# Reading a nanobody interface with a tRNA synthetase RNA-binding protein

The starting design was a 117-residue nanobody that sat with CDR2 along a strand of its target, a tRNA synthetase RNA-binding protein from Actinomycetes, and CDR3 against a neighbouring helix.

Target: MHDVEIREGTIRLGQLLKLASLVEDGVEAAELIRNGLVKVNGDIEERRGRQLAEGDVVEVNGEKVRLVAQT

Starting nanobody: QLQLVESGGGLVQAGGSMRLSCAASGSISGYLVGWHRQAPGKQRELVAAIWDNVLIYDDSVKGRFTISRDNTKNTVYLQMNSLKVEDTAVYYCARGPGLNIDNFDYWGQGTQVTVSS

Predicted starting complex, target first:
């Protein structure tokens, strides 16, 4: 599992996928999400605008990314 | 043309601390900005990046380095604590056009950091 730090607030699912280099661009992010290939906290998420916060876990292509508090 | 100028580098003893600054000639608000480093004979590697409320660190610096920025001064900082000899490198400030940490298009000239045992 790969940790990404987040301060107060949220990040959108599509933004996180791009930032963490899990996709090449926004088109790939939208396609994977819409086709049910992305999970948030174990559940399929089909909205690229899903807001994520500390404690959320995203999974795509066998990779897991967890949002953690800045230490 | 955006210009990025790094400062704060130099010689430091292992276990010591150093703060790097990166002054931008224009706005960095809303952009992905980061620090990279390149040791002799190695490829340039990402050290830390910040976008909005999200921070990304290379595993080798987690817990030791802190990236921050001051949008009112158009400046990005790298606080480096508990420095090790292997942190010796030229450190570059960079800004990207999008959110991908593999895609930065503006680069500074670099500042040398040398950690002695």
């Amino acid at each position: 599992m790969h940790d990404v730090e987040i301060r107060e607030g949220t990040i959108r699912l599509g933004q996180l996928l791009k930032l963490a280099s899990l996709v090449e661009d926004g088109v790939e992010a939208a396609e994977l999400i819409r086709n049910g290939l992305v999970k948030v906290n174990g559940d399929i998420e089909e909205r690229r605008g899903r807001q994520l916060a500390e404690g959320d876990v995203v999974e795509v292509n066998g990779e897991k990314v967890r949002l953690v508090a800045q230490t | 043309q955006l210009q990025l100028v790094e400062s704060g580098g130099g010689l430091v003893q292992a276990g010591g601390s150093m703060r790097l600054s990166c002054a931008a000639s224009g706005s960095i608000s809303g952009y992905l900005v980061g620090w990279h480093r390149q040791a002799p004979g190695k490829q340039r590697e990402l050290v830390a990046a910040i976008w909005d409320n999200v921070l990304i660190y290379d595993d080798s610096v987690k817990g030791r380095f802190t990236i921050s920025r001051d949008n009112t001064k158009n400046t990005v900082y790298l606080q480096m604590n508990s420095l090790k000899v292997e942190d010796t490198a030229v450190y570059y400030c960079a800004r990207g056009p999008g959110l991908n940490i593999d895609n930065f298009d503006y680069w500074g000239q670099g500042t040398q950091v040398t950690v002695s045992s």

The structures and all effects on binding described here came from computation, not experiment. Numbering is sequential along each chain and follows no antibody scheme.

CDR2 made backbone hydrogen bonds to target E5 in the strand and R7 in the following loop, while its nonpolar side chains met target I6, I11 and L19. CDR3 reached target Q15 and K18 in the helix and S21 just past it. A script chose the mutations, and each step was compared with its parent, the best design up to that point.

## The strand and the neighbouring helix

Step 1 was L55H in CDR2. Binder L55 had lain against target R7 and Q70 and shared a backbone hydrogen bond with E5. Predicted binding was greatly reduced, and the variant could not be placed reliably. Histidine may be too polar and rigid to lie along the arginine as leucine did.

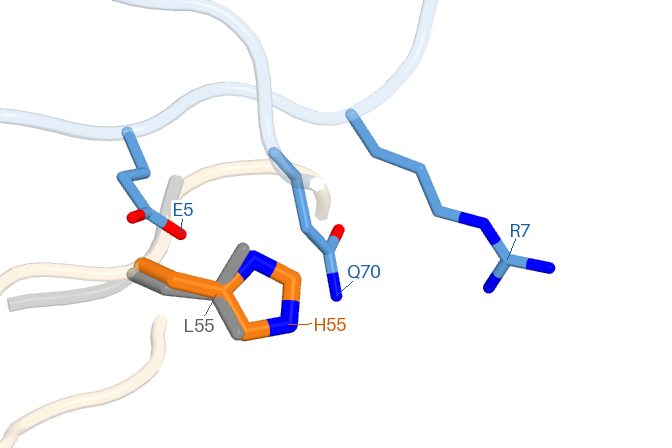
L55H is shown with target E5, R7 and Q70, with the old side chain gray, the new one orange and target residues blue. Dashes in these pictures mark polar contacts in a single prediction; only those that persist from model to model count as bonds in the text.

Step 2 combined I56F and N100E. Binder I56 had touched target L19, and N100 had hydrogen-bonded to target S21. The pair was expected to reduce affinity sharply, and no dependable complex emerged. A bulky ring or the loss of the amide's hydrogen-bond donor could have been responsible.

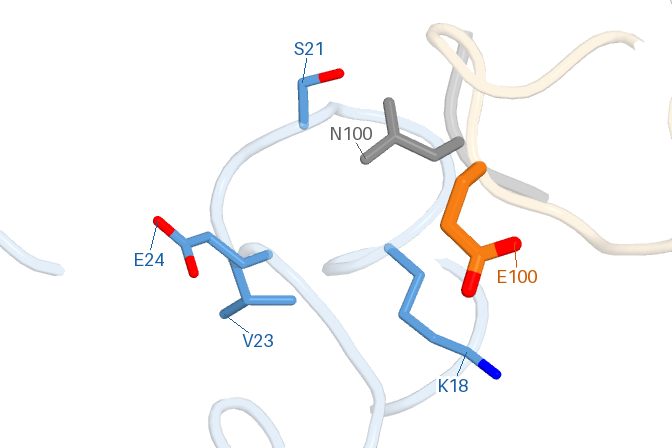
N100E is shown near target K18, S21, V23 and E24.

Step 3 made L99F and D102R in CDR3, where L99 had rested on target Q15 and K18 and D102 had bonded to S21. The variant was predicted to bind far more weakly, in an uncertain position. Crowding at the helix or added positive charge near target K18 were both plausible causes.

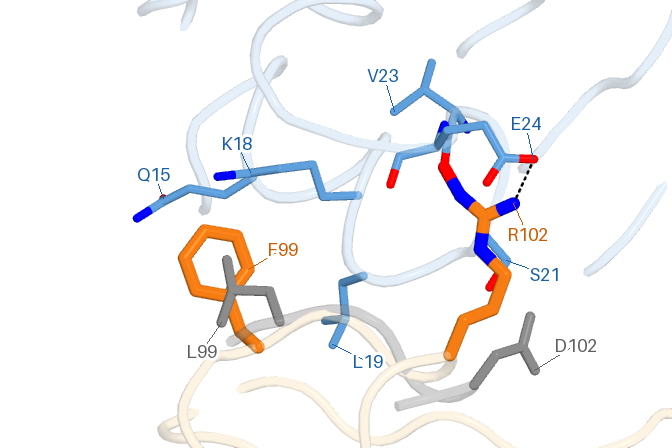
L99F and D102R appear with target Q15, K18, L19 and S21.

Step 4 paired N53F with Y57E. Binder N53 had touched target I6 and R7 and hydrogen-bonded to the backbone of R7, E8 and T10, while Y57 had leaned on target E5. Predicted binding fell steeply, leaving no trustworthy placement. Phenylalanine cannot make the amide's hydrogen bonds, and glutamate may have repelled E5.

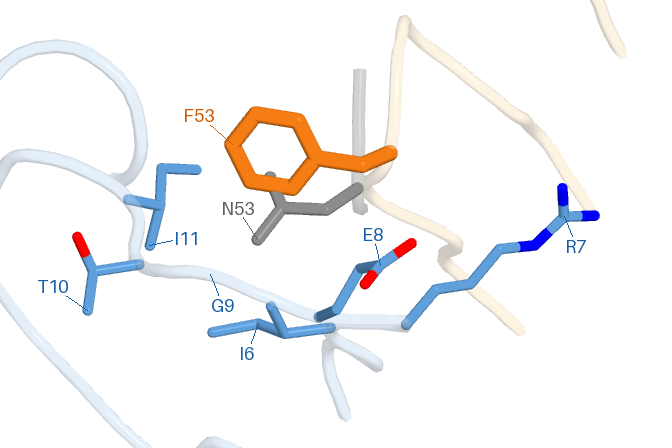
N53F is drawn beside target residues I6 through I11.

Step 5 tested I56W alone, replacing a side chain that had contacted target L19. Predicted binding was reduced, and the docking was unclear. The indole was probably too large for the space isoleucine had filled.

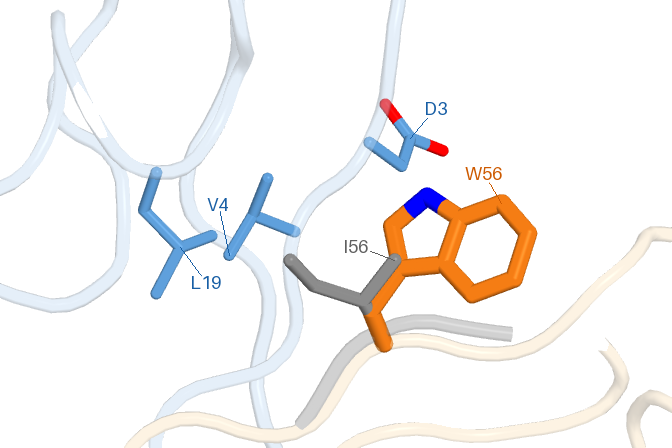
I56W is shown with target D3, V4 and L19.

Step 6 introduced W51S and V54W. Both old residues had touched target I11 and L19, with W51 also reaching Q15 and V54 reaching I6. The mutations were expected to reduce affinity greatly. No reliable geometry resulted, but removing bulk at one site and adding it at another likely spoiled the hydrophobic fit.

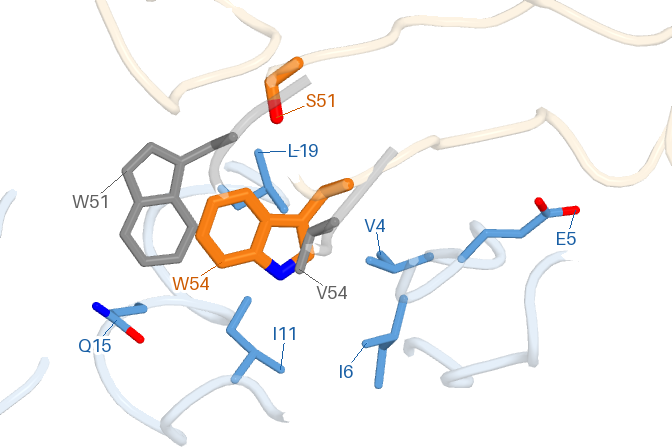
V54W and W51S appear with target I6, I11, Q15 and L19.

## Around target L19 and R7

Step 7 made D52E and L99I. Binder D52 had lacked any steady contact, and L99 had touched target Q15 and K18. Predicted binding improved, and both mutations were carried forward. E52 formed a backbone hydrogen bond to target R7, and I99 added contact with L19. Binder I101 gained a backbone bond to L19 and N100 settled against S21, although binder L32 eased away from L19. Isoleucine's branching may have seated CDR3 better, but neither mutation was tested alone.

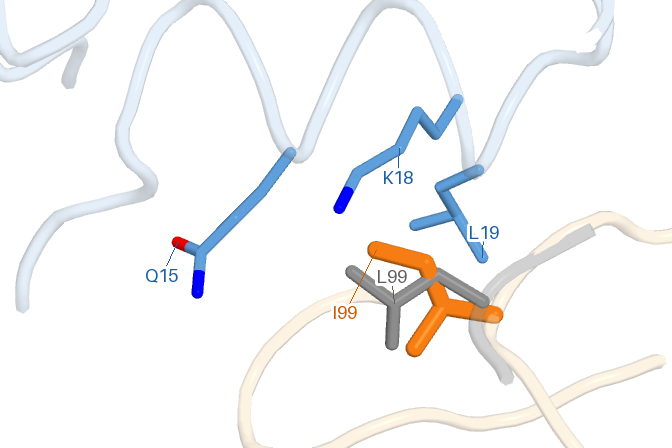
L99I is shown against target Q15, K18 and L19.

Step 8 combined W51F and D102S, changing residues that had covered target I11, Q15 and L19 and bonded to S21, respectively. Much weaker binding was predicted, with no credible arrangement of the complex. Either smaller side chain might have fallen short of its partners.

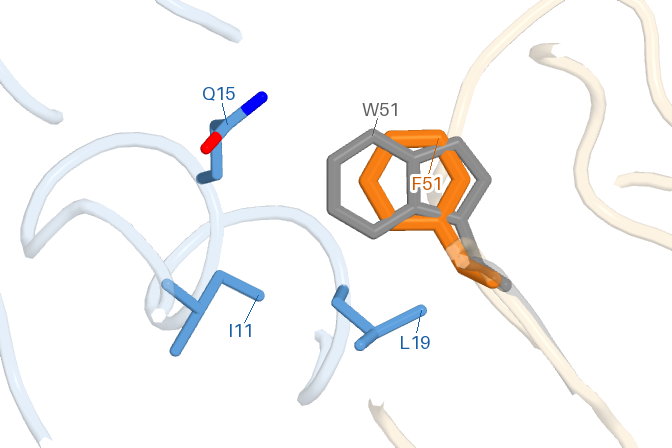
W51F is drawn with target I11, Q15 and L19.

Step 9 was I50L with I99M. Binder I50 had only grazed target R7, whereas I99 had contacted Q15, K18 and L19. Predicted binding was strongly reduced. L50 still grazed R7, and M99 kept Q15 but traded its other packing for a backbone bond to L19. Binder L55 gained contact with E5, but I101 lost its bond to L19, N100 its packing against S21, and I56 its contact with V4. This suggested that the flexible methionine had shifted CDR3, though I50L may have contributed.

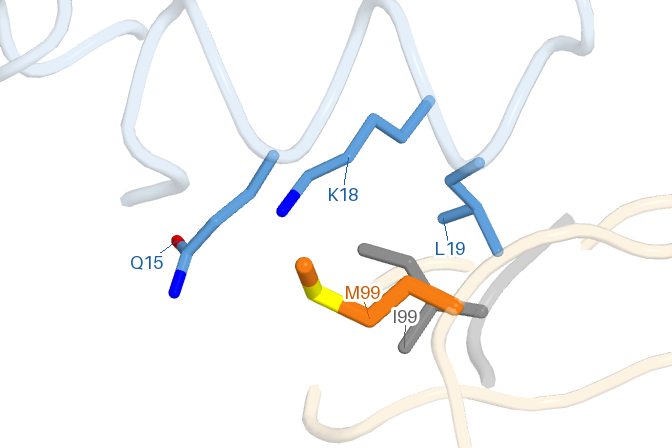
I99M appears beside target Q15, K18 and L19.

Step 10 tested I101R. The isoleucine had rested on target L19 and hydrogen-bonded to its backbone. This single mutation was expected to reduce affinity substantially. R101 merely brushed target K18 through S21, and binder N100 lost its hold on S21. A long, charged side chain apparently suited this nonpolar spot poorly and unsettled its neighbour.

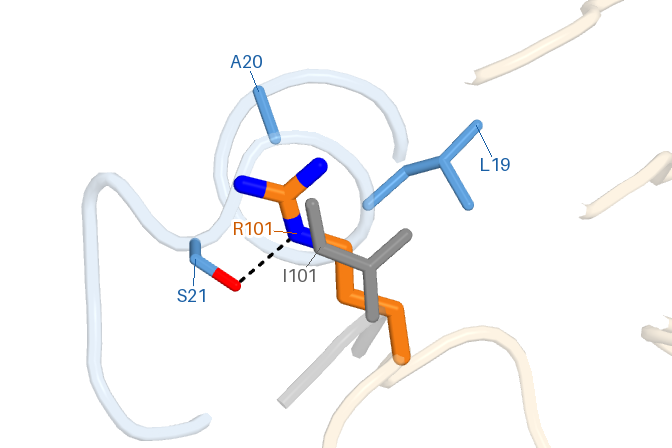
I101R is shown with target L19, A20 and S21.

## The E5 strand edge and the S21 loop

Step 11 paired L32I in CDR1 with Y57D. Binder L32 had skimmed target L19, and Y57 had lain against E5. The variant was predicted to bind far more weakly and could not be positioned with confidence. As in step 4, an acid facing E5 was a reasonable suspect, but again it came with a second mutation.

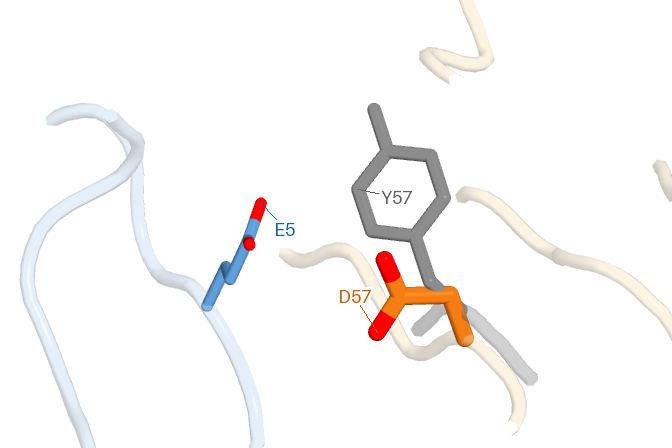
Y57D is drawn next to target E5.

Step 12 made N53D and I56P. Binder N53 had bonded to the backbone of target R7, E8 and T10, and I56 had touched V4 and L19. Predicted binding dropped sharply, and the binding mode was unresolved. Aspartate lacks a side-chain hydrogen-bond donor, and proline may have distorted the CDR2 strand.

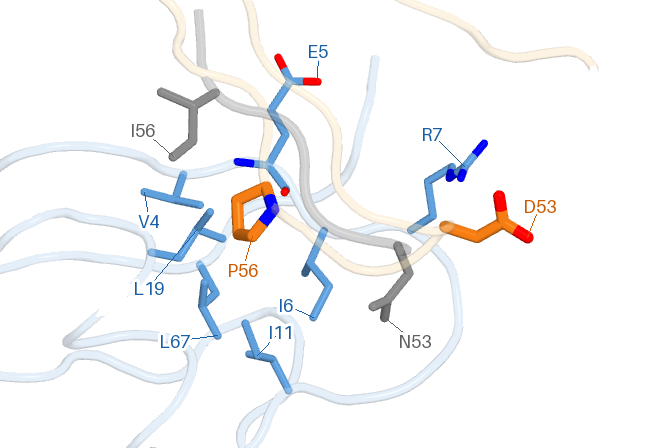
N53D and I56P, laid onto the parent's pose, appear with target V4 through R7, I11 and L19.

Step 13 combined L55M and I101V. Binder L55 had touched target R7 and Q70 and bonded to the E5 backbone, while I101 had engaged L19. The pair was expected to enhance affinity and became part of the parent. M55 kept leucine's contacts and also lay against E5, and V101 preserved both the packing and the backbone bond at L19. Methionine's longer reach offered a possible explanation, although the two effects were not separated.

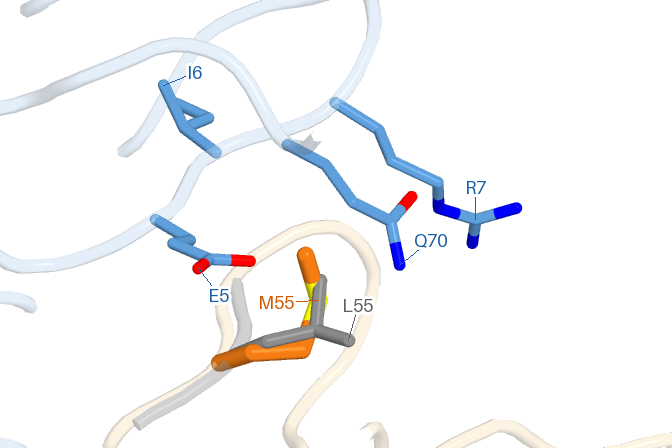
L55M is shown with target E5, I6, R7 and Q70.

Step 14 introduced I99L and D102Q. Binder I99 had contacted target Q15, K18 and L19, and D102 had bonded to S21. Predicted binding was essentially unchanged, so the parent was retained. L99 lost L19, and Q102 had no steady partner. Hydrogen bonds from binder E52, N100 and V101 also disappeared, while N53 gained one to the R7 backbone. The contacts did not explain why these losses cost so little.

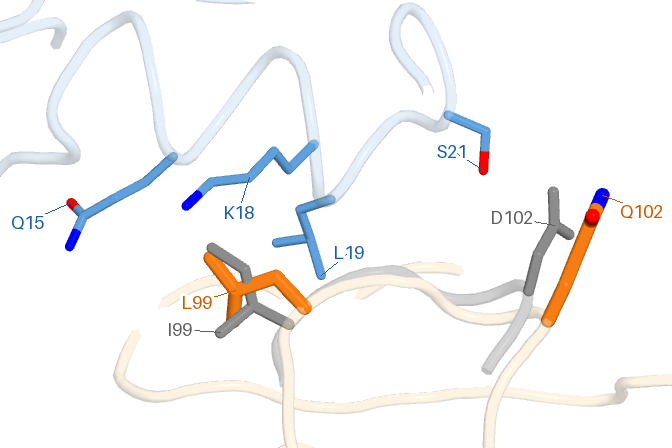
I99L and D102Q appear with target Q15, K18, L19 and S21.

Step 15 was N53Q with D102F. Binder N53 had touched target I6 and bonded to the loop after it, and D102 had bonded to S21. A large loss of affinity was predicted, without a reliable structure. Glutamine's extra carbon may have pushed the amide out of register, or the ring may have fitted poorly beside S21.

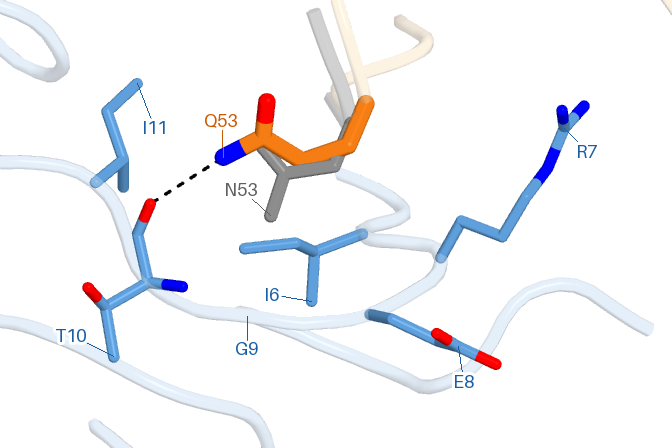
N53Q is drawn with target I6 through I11.

Step 16 made M55L and N100Y. Binder M55 had spanned target E5, R7 and Q70, and N100 had hydrogen-bonded to S21. Predicted binding was greatly reduced, and the placement was uncertain. Because earlier parents had accommodated L55, the bulky tyrosine seemed the likelier cause.

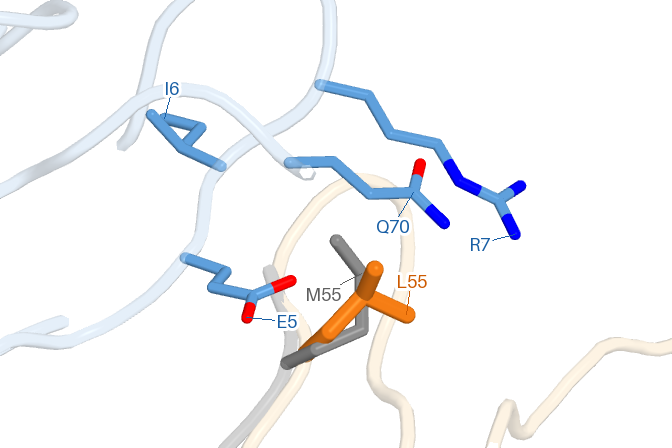
M55L is shown beside target E5, I6, R7 and Q70.

## The I11 patch and the CDR3 backbone

Step 17 paired W51V with N53Q. Binder W51 had covered target I11, Q15 and L19, while N53 had bonded to R7, E8 and T10. The variant was predicted to bind much more weakly, and no convincing complex formed in the model. Valine probably left much of the patch uncovered, and glutamine may again have misplaced the amide.

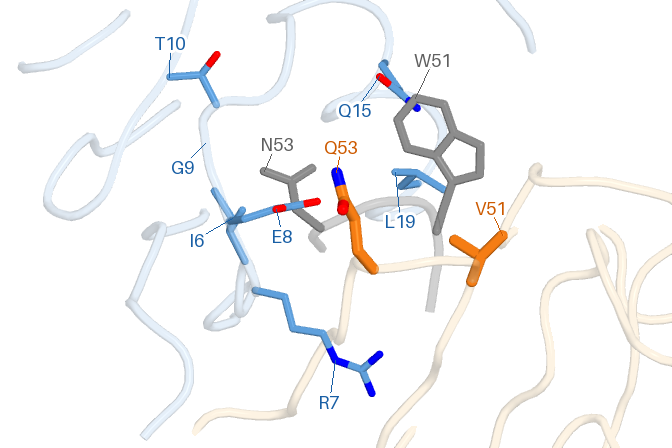
N53Q and W51V appear with target I6 through T10, Q15 and L19.

Step 18 tested P97S at a CDR3 position that had made no steady target contact. The variant was predicted to bind more tightly and became the parent. S97 made no steady contact either, so the contacts gave no explanation. Removing proline's backbone constraint may have let the loop settle more comfortably.

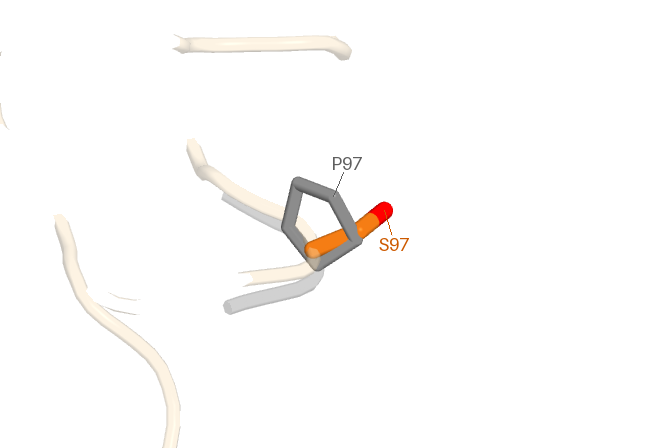
P97S is shown with no target residue close enough to draw.

Step 19 made W51F alone, where tryptophan had touched target I11, Q15 and L19. It was expected to reduce affinity greatly. F51 retained only L19, binder I99 lost its own L19 contact, and N100 left S21 for the backbone of target E24. The full indole therefore seemed to bridge the patch and help position CDR3, consistent with the other variants that replaced it.

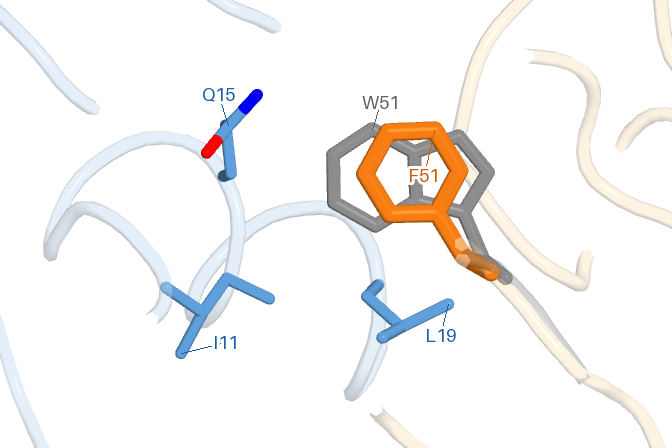
W51F is drawn against target I11, Q15 and L19.

## The whole interface

The best design in the series came from step 18 and carried D52E, L55M, P97S, L99I and I101V. It was predicted to bind far more tightly than the start, through a confidently modelled interface that also included a hydrogen bond from framework K62 to the backbone of target D3.

Final nanobody: QLQLVESGGGLVQAGGSMRLSCAASGSISGYLVGWHRQAPGKQRELVAAIWENVMIYDDSVKGRFTISRDNTKNTVYLQMNSLKVEDTAVYYCARGSGINVDNFDYWGQGTQVTVSS

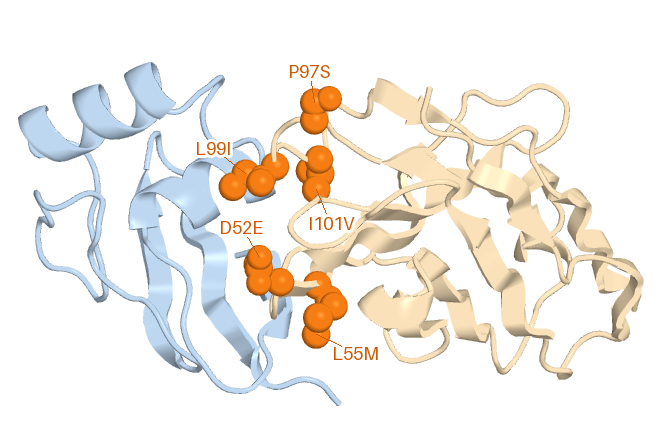
The final complex is shown with the target pale blue, the binder pale orange and side chains that differ from the start as orange spheres.

For this target, the predictions favored a CDR2 that paired with the backbone at target E5 and R7 while covering the nonpolar patch of I6, I11 and L19. Tryptophan at binder position 51 had the clearest support. Position 55 suited methionine or leucine, and 56 suited isoleucine over an aromatic ring. A short amide at 53, a small nonpolar residue at 54 and tyrosine at 57 also appeared worth keeping, though those positions were changed only in paired mutations.

In CDR3, the predictions favored branched aliphatic residues at 99 and 101 against the helix, asparagine at 100 beside target S21, and serine over proline at 97. Position 102 appeared to accept aspartate or glutamine. They argued against shrinking W51 or placing histidine at 55 or arginine at 101 and, less certainly, against acids facing target E5 and bulky side chains around S21.